Side-chain requirements of a minibinder against adenosine kinase

An aspartate stands out on this surface of eukaryotic adenosine kinase, placing a negative charge among the glycines and small nonpolar residues of a helix. Around it lie further helices and a strand, which together form the site for an 88-residue minibinder. All structures and binding outcomes described here come from computation, and none has been measured.

The target sequence is: MDPEPARQGFFLTVSLESILKVAKHASENNKIFCLNLSAPFICEFFKEALMKVMPYVDILFGNETEAAAFAREQGFETEDIEEIAKKAQSLPKENKKRQRIAVFTQGKEGTVMTKGDKVETFPVLEIEQSEIVDTNGAGDAFVGGFLSQLVQDKTFEQCIRAGHYAANVIIRHAGCTFPEKPDFH

The starting binder sequence is: GLRRRMEAELRILRSILRRAARERDQEKVAVLAGELVARFLSMLRRVAREGTPEEWEDDFFAFVDINREVVEEEKPDNGFDLSKVYVV

Here is the predicted structure of the unmutated complex.
Amino acid sequence: MDPEPARQGFFLTVSLESILKVAKHASENNKIFCLNLSAPFICEFFKEALMKVMPYVDILFGNETEAAAFAREQGFETEDIEEIAKKAQSLPKENKKRQRIAVFTQGKEGTVMTKGDKVETFPVLEIEQSEIVDTNGAGDAFVGGFLSQLVQDKTFEQCIRAGHYAANVIIRHAGCTFPEKPDFH
Amino acid sequence: GLRRRMEAELRILRSILRRAARERDQEKVAVLAGELVARFLSMLRRVAREGTPEEWEDDFFAFVDINREVVEEEKPDNGFDLSKVYVV
């Protein structure tokens, strides 16, 4: 009766097809394909759609809440973020030239990252902390900062540091939107 | 309209980001790349929620294809190459 559910289903189908085009192009041209779990299509896709994209994912980004939800959807049967990262890394992969990397932020608790058969946790430095964390923009900013170093072939530690820095700066910039009644002294 | 303004903002951010990379200002590079990705993914969220497939598909891929142009004689000293990465 309501045409909005039907229209919504059509849009999700087209969005998945478009994402798969990009993913396949990346695989065919040996480019790094990244998926951010906080990205728009996660709210639009079911478990099955996400699993169609996963074989193409070279780097999986998310926060600890999204990682836990991902683990539940996948049936990983663990709440340990390091184990979640290892299991996400080991999911089937199309481009065998690249091993998948999982990168999960945890706010002030640091960032978990897979590297080969190991998992490392990178602390958030005191200067990288902010009063407001874990907004949707923070995750996207982290990804941008991380990738800005990765494309320069910097170390993973440098990628993490840049991600934390970008997220902190962007959160503070967004959090400075005040009403027109300044009370700063 | 609005879509053209968003595309123009992405192009400007990318241009400024490339300049910061050439100047080796890594803090500025990180922040500008963060803003670029955040803005791009915000556009994708809007397309996923509001757009018709035909009208918004070009905007969906605008960031991915922004690095089609390759200029070998102007390669950055730091190896900065945005064409290496696609993000969704």

That aspartate, Asp140, forms a salt bridge with Arg45 on the binder's second helix. The binder's third helix rests against target Ser18, Ile19 and Val22, while its C-terminal strand pairs with the target backbone at Ile32, Cys34 and Asn36. Each variant is compared with the parent sequence, meaning the best design up to that point.

The N78Y variant, altered in the loop before the binder's strand, is predicted to bind about as tightly as the starting sequence. Neither asparagine nor tyrosine holds a lasting contact with the target, so the ring appears to add nothing to the interface. The change is not kept.

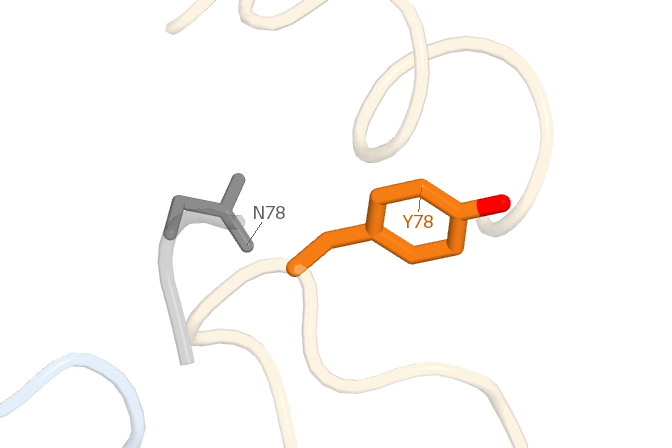
N78Y is shown with the old binder laid onto the new pose, the old side chain gray and the new one orange; target residues, blue in close-ups, are here too distant to be drawn. These views use one predicted model apiece and draw its polar contacts as dashes; some don't hold up in repeat predictions, and the text doesn't count them.

Combining E35I, F60H and Y86Q gives a better predicted binder. On the second helix, Ile35 keeps the glutamate's contact with target Ile170 and also reaches Phe178, plausibly a better match for these nonpolar neighbours. On the third helix, His60 meets target Val22 where phenylalanine met Ser18 and Ile19, and binder Trp56 and Glu57 settle against Ser18. In the strand, Gln86 gives up the tyrosine's packing against Val22 but retains hydrogen bonds to target His25 and the backbone of Ile32 and Cys34. No single change can be credited, and all three enter the parent sequence.

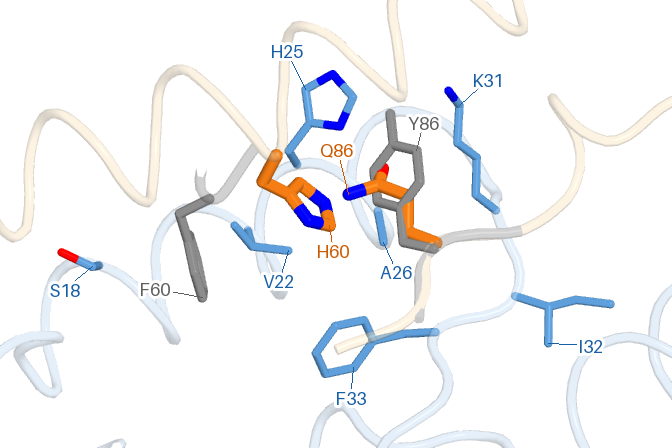
Y86Q and F60H are shown with target Ser18, Val22, His25, Ala26 and Lys31.

With G51L, the design is predicted to bind much more weakly. Gly51, in the turn between the binder's second and third helices, only grazes target Thr13, and leucine finds no stable partner. Further along, binder Glu57 loses its hydrogen bond to target Ser18, and His60 leaves target Val22. The turn may need glycine's backbone freedom to position the third helix, and glycine stays.

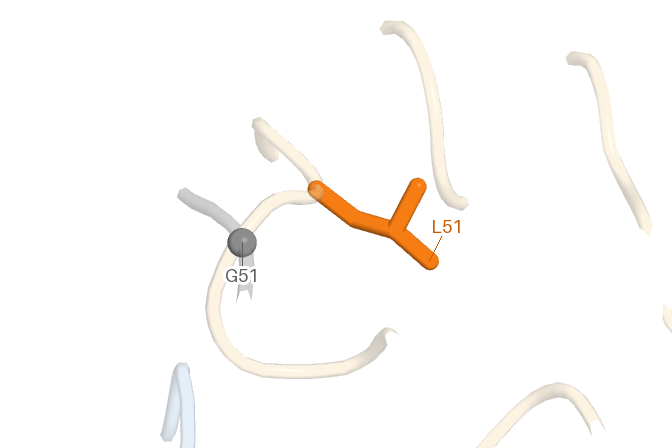
G51L is shown with the old binder laid onto the new pose and no target residue close enough to draw.

K28I, on the second helix, yields a far poorer predicted binder. The lysine has no persistent target contact, and the isoleucine variant cannot be placed reliably on the target, so contacts do not explain the result. Replacing a charged residue with a branched, nonpolar one might disturb the helix itself. Lys28 is retained.

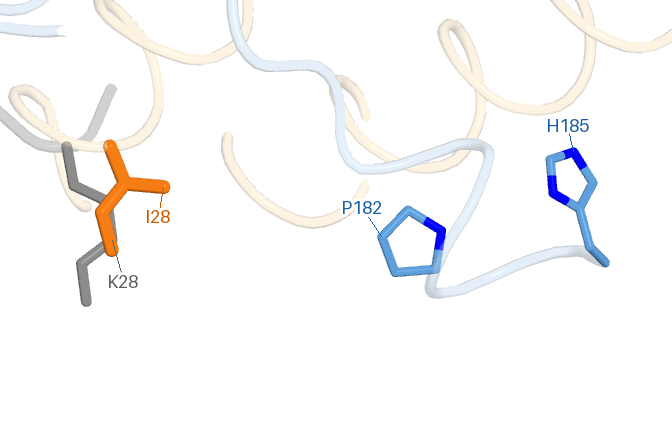
K28I is shown beside target Pro182 and His185.

A variant carrying E27R, S42T and D81A is predicted to bind more weakly. On the second helix, Arg27 lies against target Tyr165 as the glutamate did, and Thr42 comes just within reach of Asp140. Loop residue 81 brushes target Val151 in either form. Such similar contacts offer little explanation; the shift toward positive charge or threonine's lower helix preference could contribute. None of these changes is adopted.

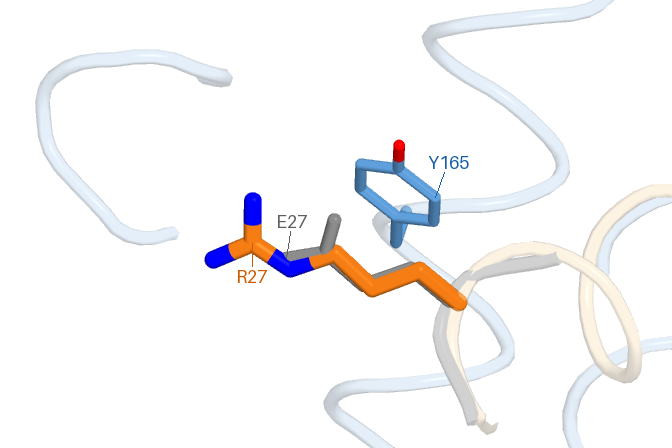
E27R is shown with target Tyr165.

A48M makes the design a poorer predicted binder. The alanine sits at the fringe of target Phe10, Thr13 and Val14, whereas methionine extends to Ser15. Binder Trp56 also moves to Ser15, leaving target Ser18 and Val22, and the hydrogen bond from binder Glu57 to Ser18 disappears, although His60 forms one instead. The longer side chain seems to unsettle the third helix, and alanine remains.

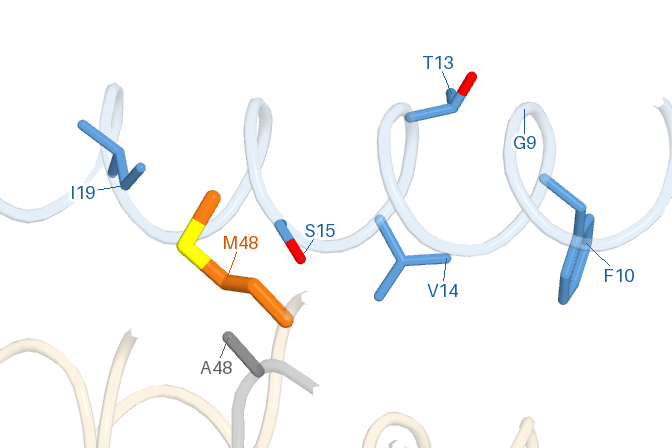
A48M is shown among target Gly9, Phe10, Thr13, Val14, Ser15 and Ile19.

The strand variant V87M is predicted to bind far more weakly. Valine rests on target Cys34, and methionine keeps that contact while adding Leu147. Elsewhere, binder Trp56 loses target Val14 and binder Phe61 loses target Lys21. The extra reach is thus no net benefit, perhaps because a short, beta-branched residue better supports the strand and fits the space beside it. Val87 stays in the parent sequence.

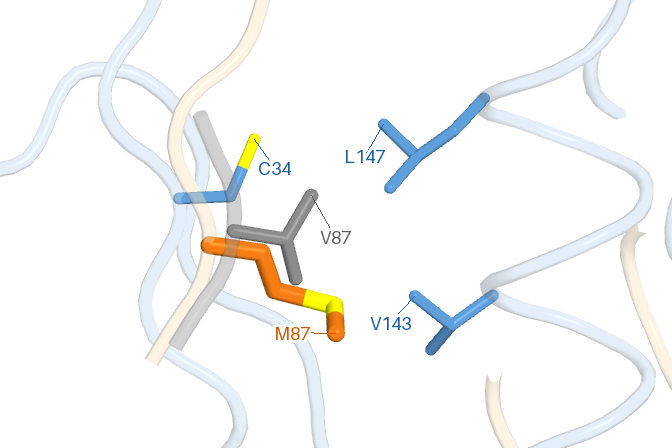
V87M is shown with target Cys34, Val143 and Leu147.

V85Y, in the same strand, produces a much poorer predicted binder. Val85 nestles against target Ile32 and Leu147, but the tyrosine variant has no dependable modelled pose from which to read new contacts. A reasonable inference is that this nonpolar recess cannot house a large ring with a hydroxyl at its tip. The valine is kept.

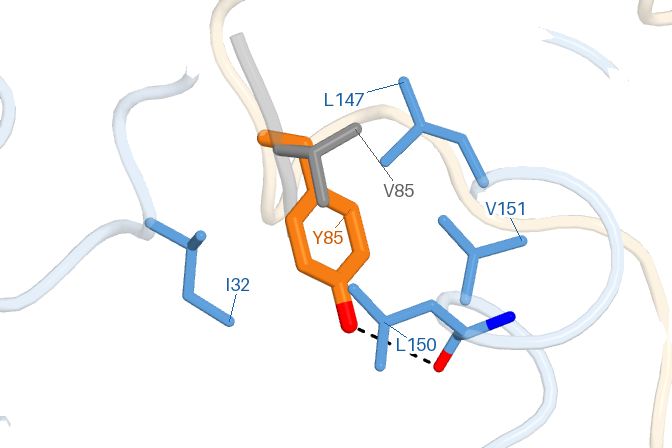
V85Y is shown with target Ile32, Leu147, Leu150 and Val151.

With L17A, on the first helix, the design is predicted to bind more tightly. Neither side chain is in sustained contact with the target, yet the pose shifts. Binder Pro53 gains target Val14 as Trp56 loses it, and binder Leu82 reaches target Leu147 while Phe80 withdraws from target Ser148 and Val151. The benefit is presumably indirect, possibly arising from how the binder's helices fit together. Ala17 joins the parent sequence.

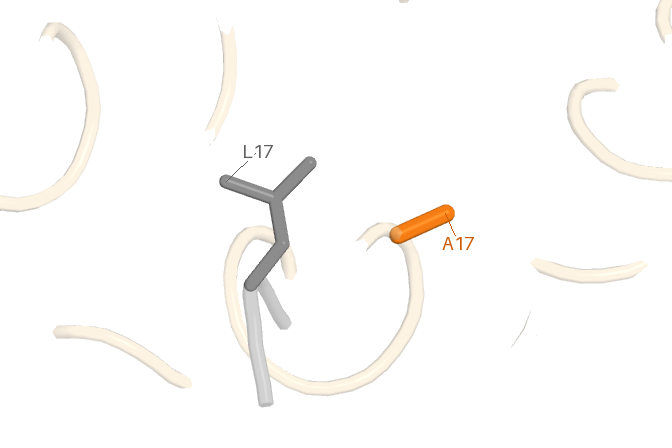
L17A is shown with the old binder superimposed on the new pose and no target residue within drawing distance.

The loop change N78D gives a far poorer predicted binder. In this parent sequence, Asn78 lightly touches target Gln152, a contact that aspartate does not maintain. The binder shifts, separating its Ala38, Pro53 and Trp56 from target Asp140, Val14 and Ser18, respectively, while making other contacts. Since tyrosine was tolerated here, albeit in an earlier background, the negative charge is a likelier cause than loss of the amide. Asparagine remains.

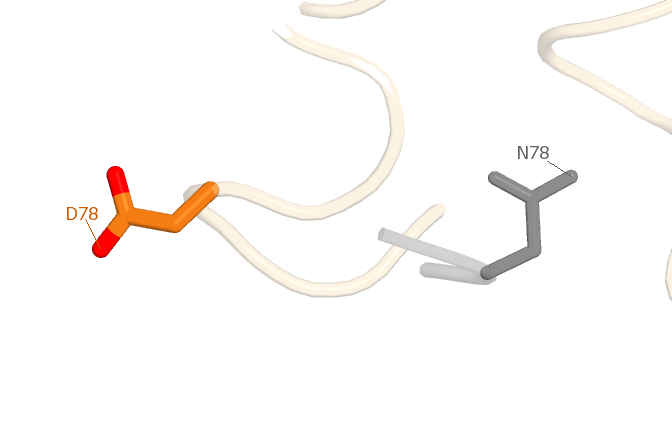
N78D is shown with the old binder laid onto the new pose, without any target residue near enough to draw.

Together, R45H, F61L and Q86Y leave predicted binding about the same. His45 leans on target Pro40, giving up the arginine's salt bridge with Asp140 and hydrogen bond to Ser38. On the third helix, Leu61 keeps target His25 but loses Val22, while Tyr86 adds packing against target Val22 and Phe33. Gains may offset losses, or the salt bridge may contribute less than its prominence suggests. The parent sequence is unchanged.

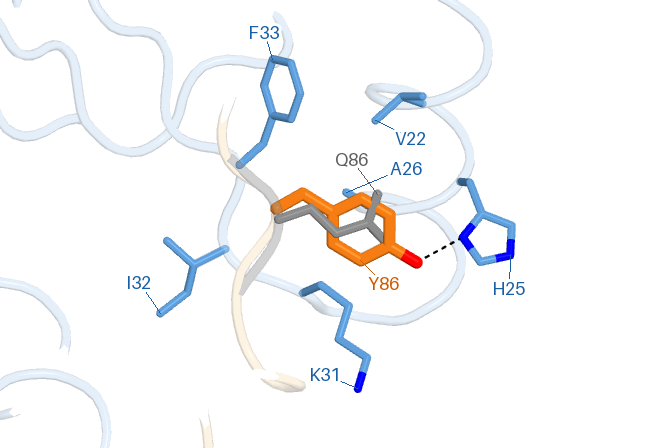
Q86Y is shown with target Val22, His25, Ala26, Lys31, Ile32 and Phe33.

The variant with A38L, P53S and Q86Y is a comparable predicted binder. On the second helix, Leu38 covers target Gly137 as well as Asp140. On the third, Ser53 trades the proline's nonpolar contact with target Val14 for a hydrogen bond to the Thr13 backbone. Tyr86 again spreads onto target Val22 and Phe33. The added surface brings no evident advantage in this combination, which is not carried forward.

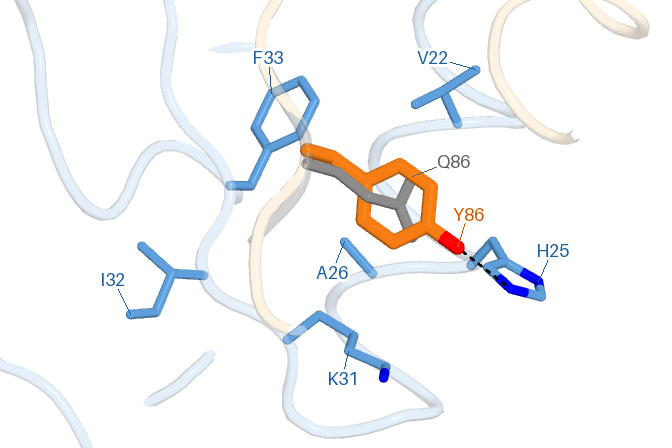
Q86Y is shown against target Val22, His25 and Ala26 and the segment from Lys31 to Phe33.

When A30I, A38I and W56Q are combined, the design is predicted to bind much more weakly. Ile30 extends beyond target Ala162 to Gln149, Tyr165 and Ala166, and Ile38 beyond target Asp140 to Gly137, Ala141 and Ile170. Gln56 abandons the tryptophan's seat on target Ser18, Ile19 and Val22 and merely skims Arg7. The pose shifts, pulling binder Ile35 off Ile170 and binder Val37 off Val143. The isoleucines may wedge the second helix outward, or the lost ring may matter most; these effects cannot be separated. All three changes are set aside.

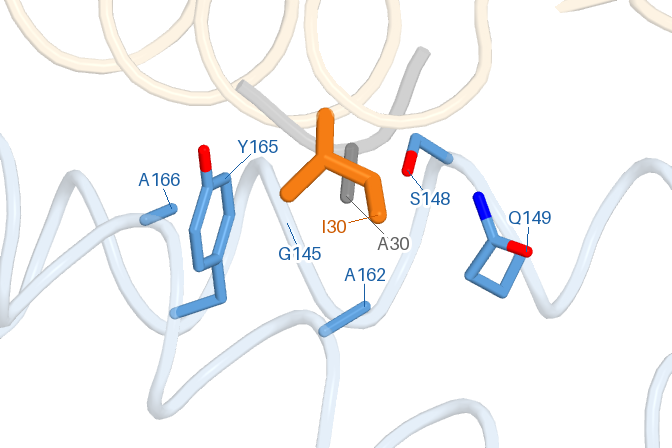
A30I is shown among target Gly145, Ser148, Gln149, Ala162, Tyr165 and Ala166.

V29S makes essentially no difference to predicted binding. At this second-helix position, valine and serine alike have only marginal contact with target Ser148, which suggests a rim site that accepts either a small polar or a nonpolar side chain. The parent sequence keeps valine.

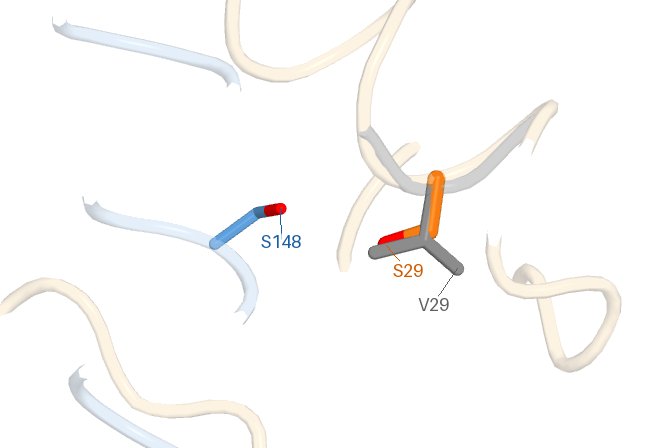
V29S is shown next to target Ser148.

A variant bearing R19F, L41H and Q86D is predicted to bind about as well as the parent sequence. On the first helix, Phe19 lacks the arginine's faint contact with target Phe178. His41 lies against Asp140 as leucine did and adds a hydrogen bond to it, though binder Arg45 loses its bond to target Ser38. Asp86 sheds the glutamine's contacts with target Val22, His25, Ala26 and Lys31 but preserves the backbone pairing with Ile32 and Cys34. That pairing may be what chiefly counts at position 86, unless His41 masks a loss. These changes are not retained.

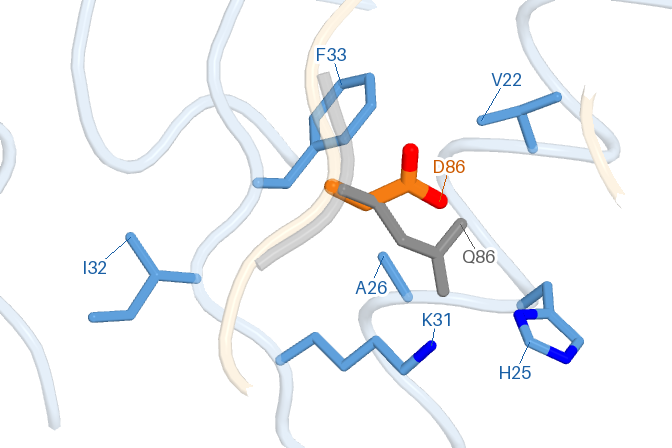
Q86D is shown with target Val22, His25, Ala26, Lys31, Ile32 and Phe33.

The best design overall carries L17A, E35I, F60H and Y86Q. It is predicted to bind far more tightly than the starting sequence, and its interface is modelled with confidence.

Its sequence is: GLRRRMEAELRILRSIARRAARERDQEKVAVLAGILVARFLSMLRRVAREGTPEEWEDDHFAFVDINREVVEEEKPDNGFDLSKVQVV

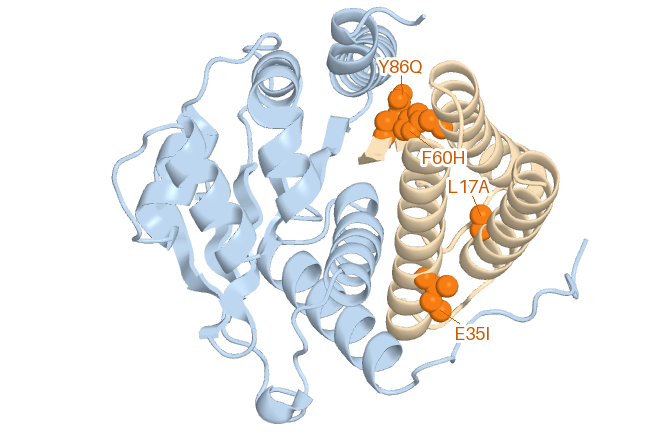
The whole final complex is shown with the target pale blue, the binder pale orange and the side chains that differ from the start as orange spheres.

The predictions favor a binder that engages this target with two helices and a paired strand. Along the second helix, they favor compact side chains against the glycine-rich target helix and its neighbour, as with binder Ala30, Ala33, Val37 and Ala38, although leucine is tolerated at 38 in one combination. Nonpolar Ile35, facing target Ile170 and Phe178, belongs to a favored set of changes. Target Asp140 is met by binder Leu41 and Arg45, but variants with histidine at either position fare similarly, so the salt bridge appears optional. On the third helix, the best design lays the rings of Trp56, His60 and Phe61 along the target helix from Ser18 to His25, with binder Glu57 bonding to target Ser18 and Lys21.

In the strand, the predictions favor intact backbone pairing from binder Lys84 to Val88 and small, branched, nonpolar residues at 85 and 87, while position 86 is more permissive. Away from the main contacts, they prefer binder Ala17, Lys28 and Gly51. They argue against added bulk at binder positions 48, 85 and 87, against aspartate at 78, and against enlarging 30 and 38 while removing the ring at 56.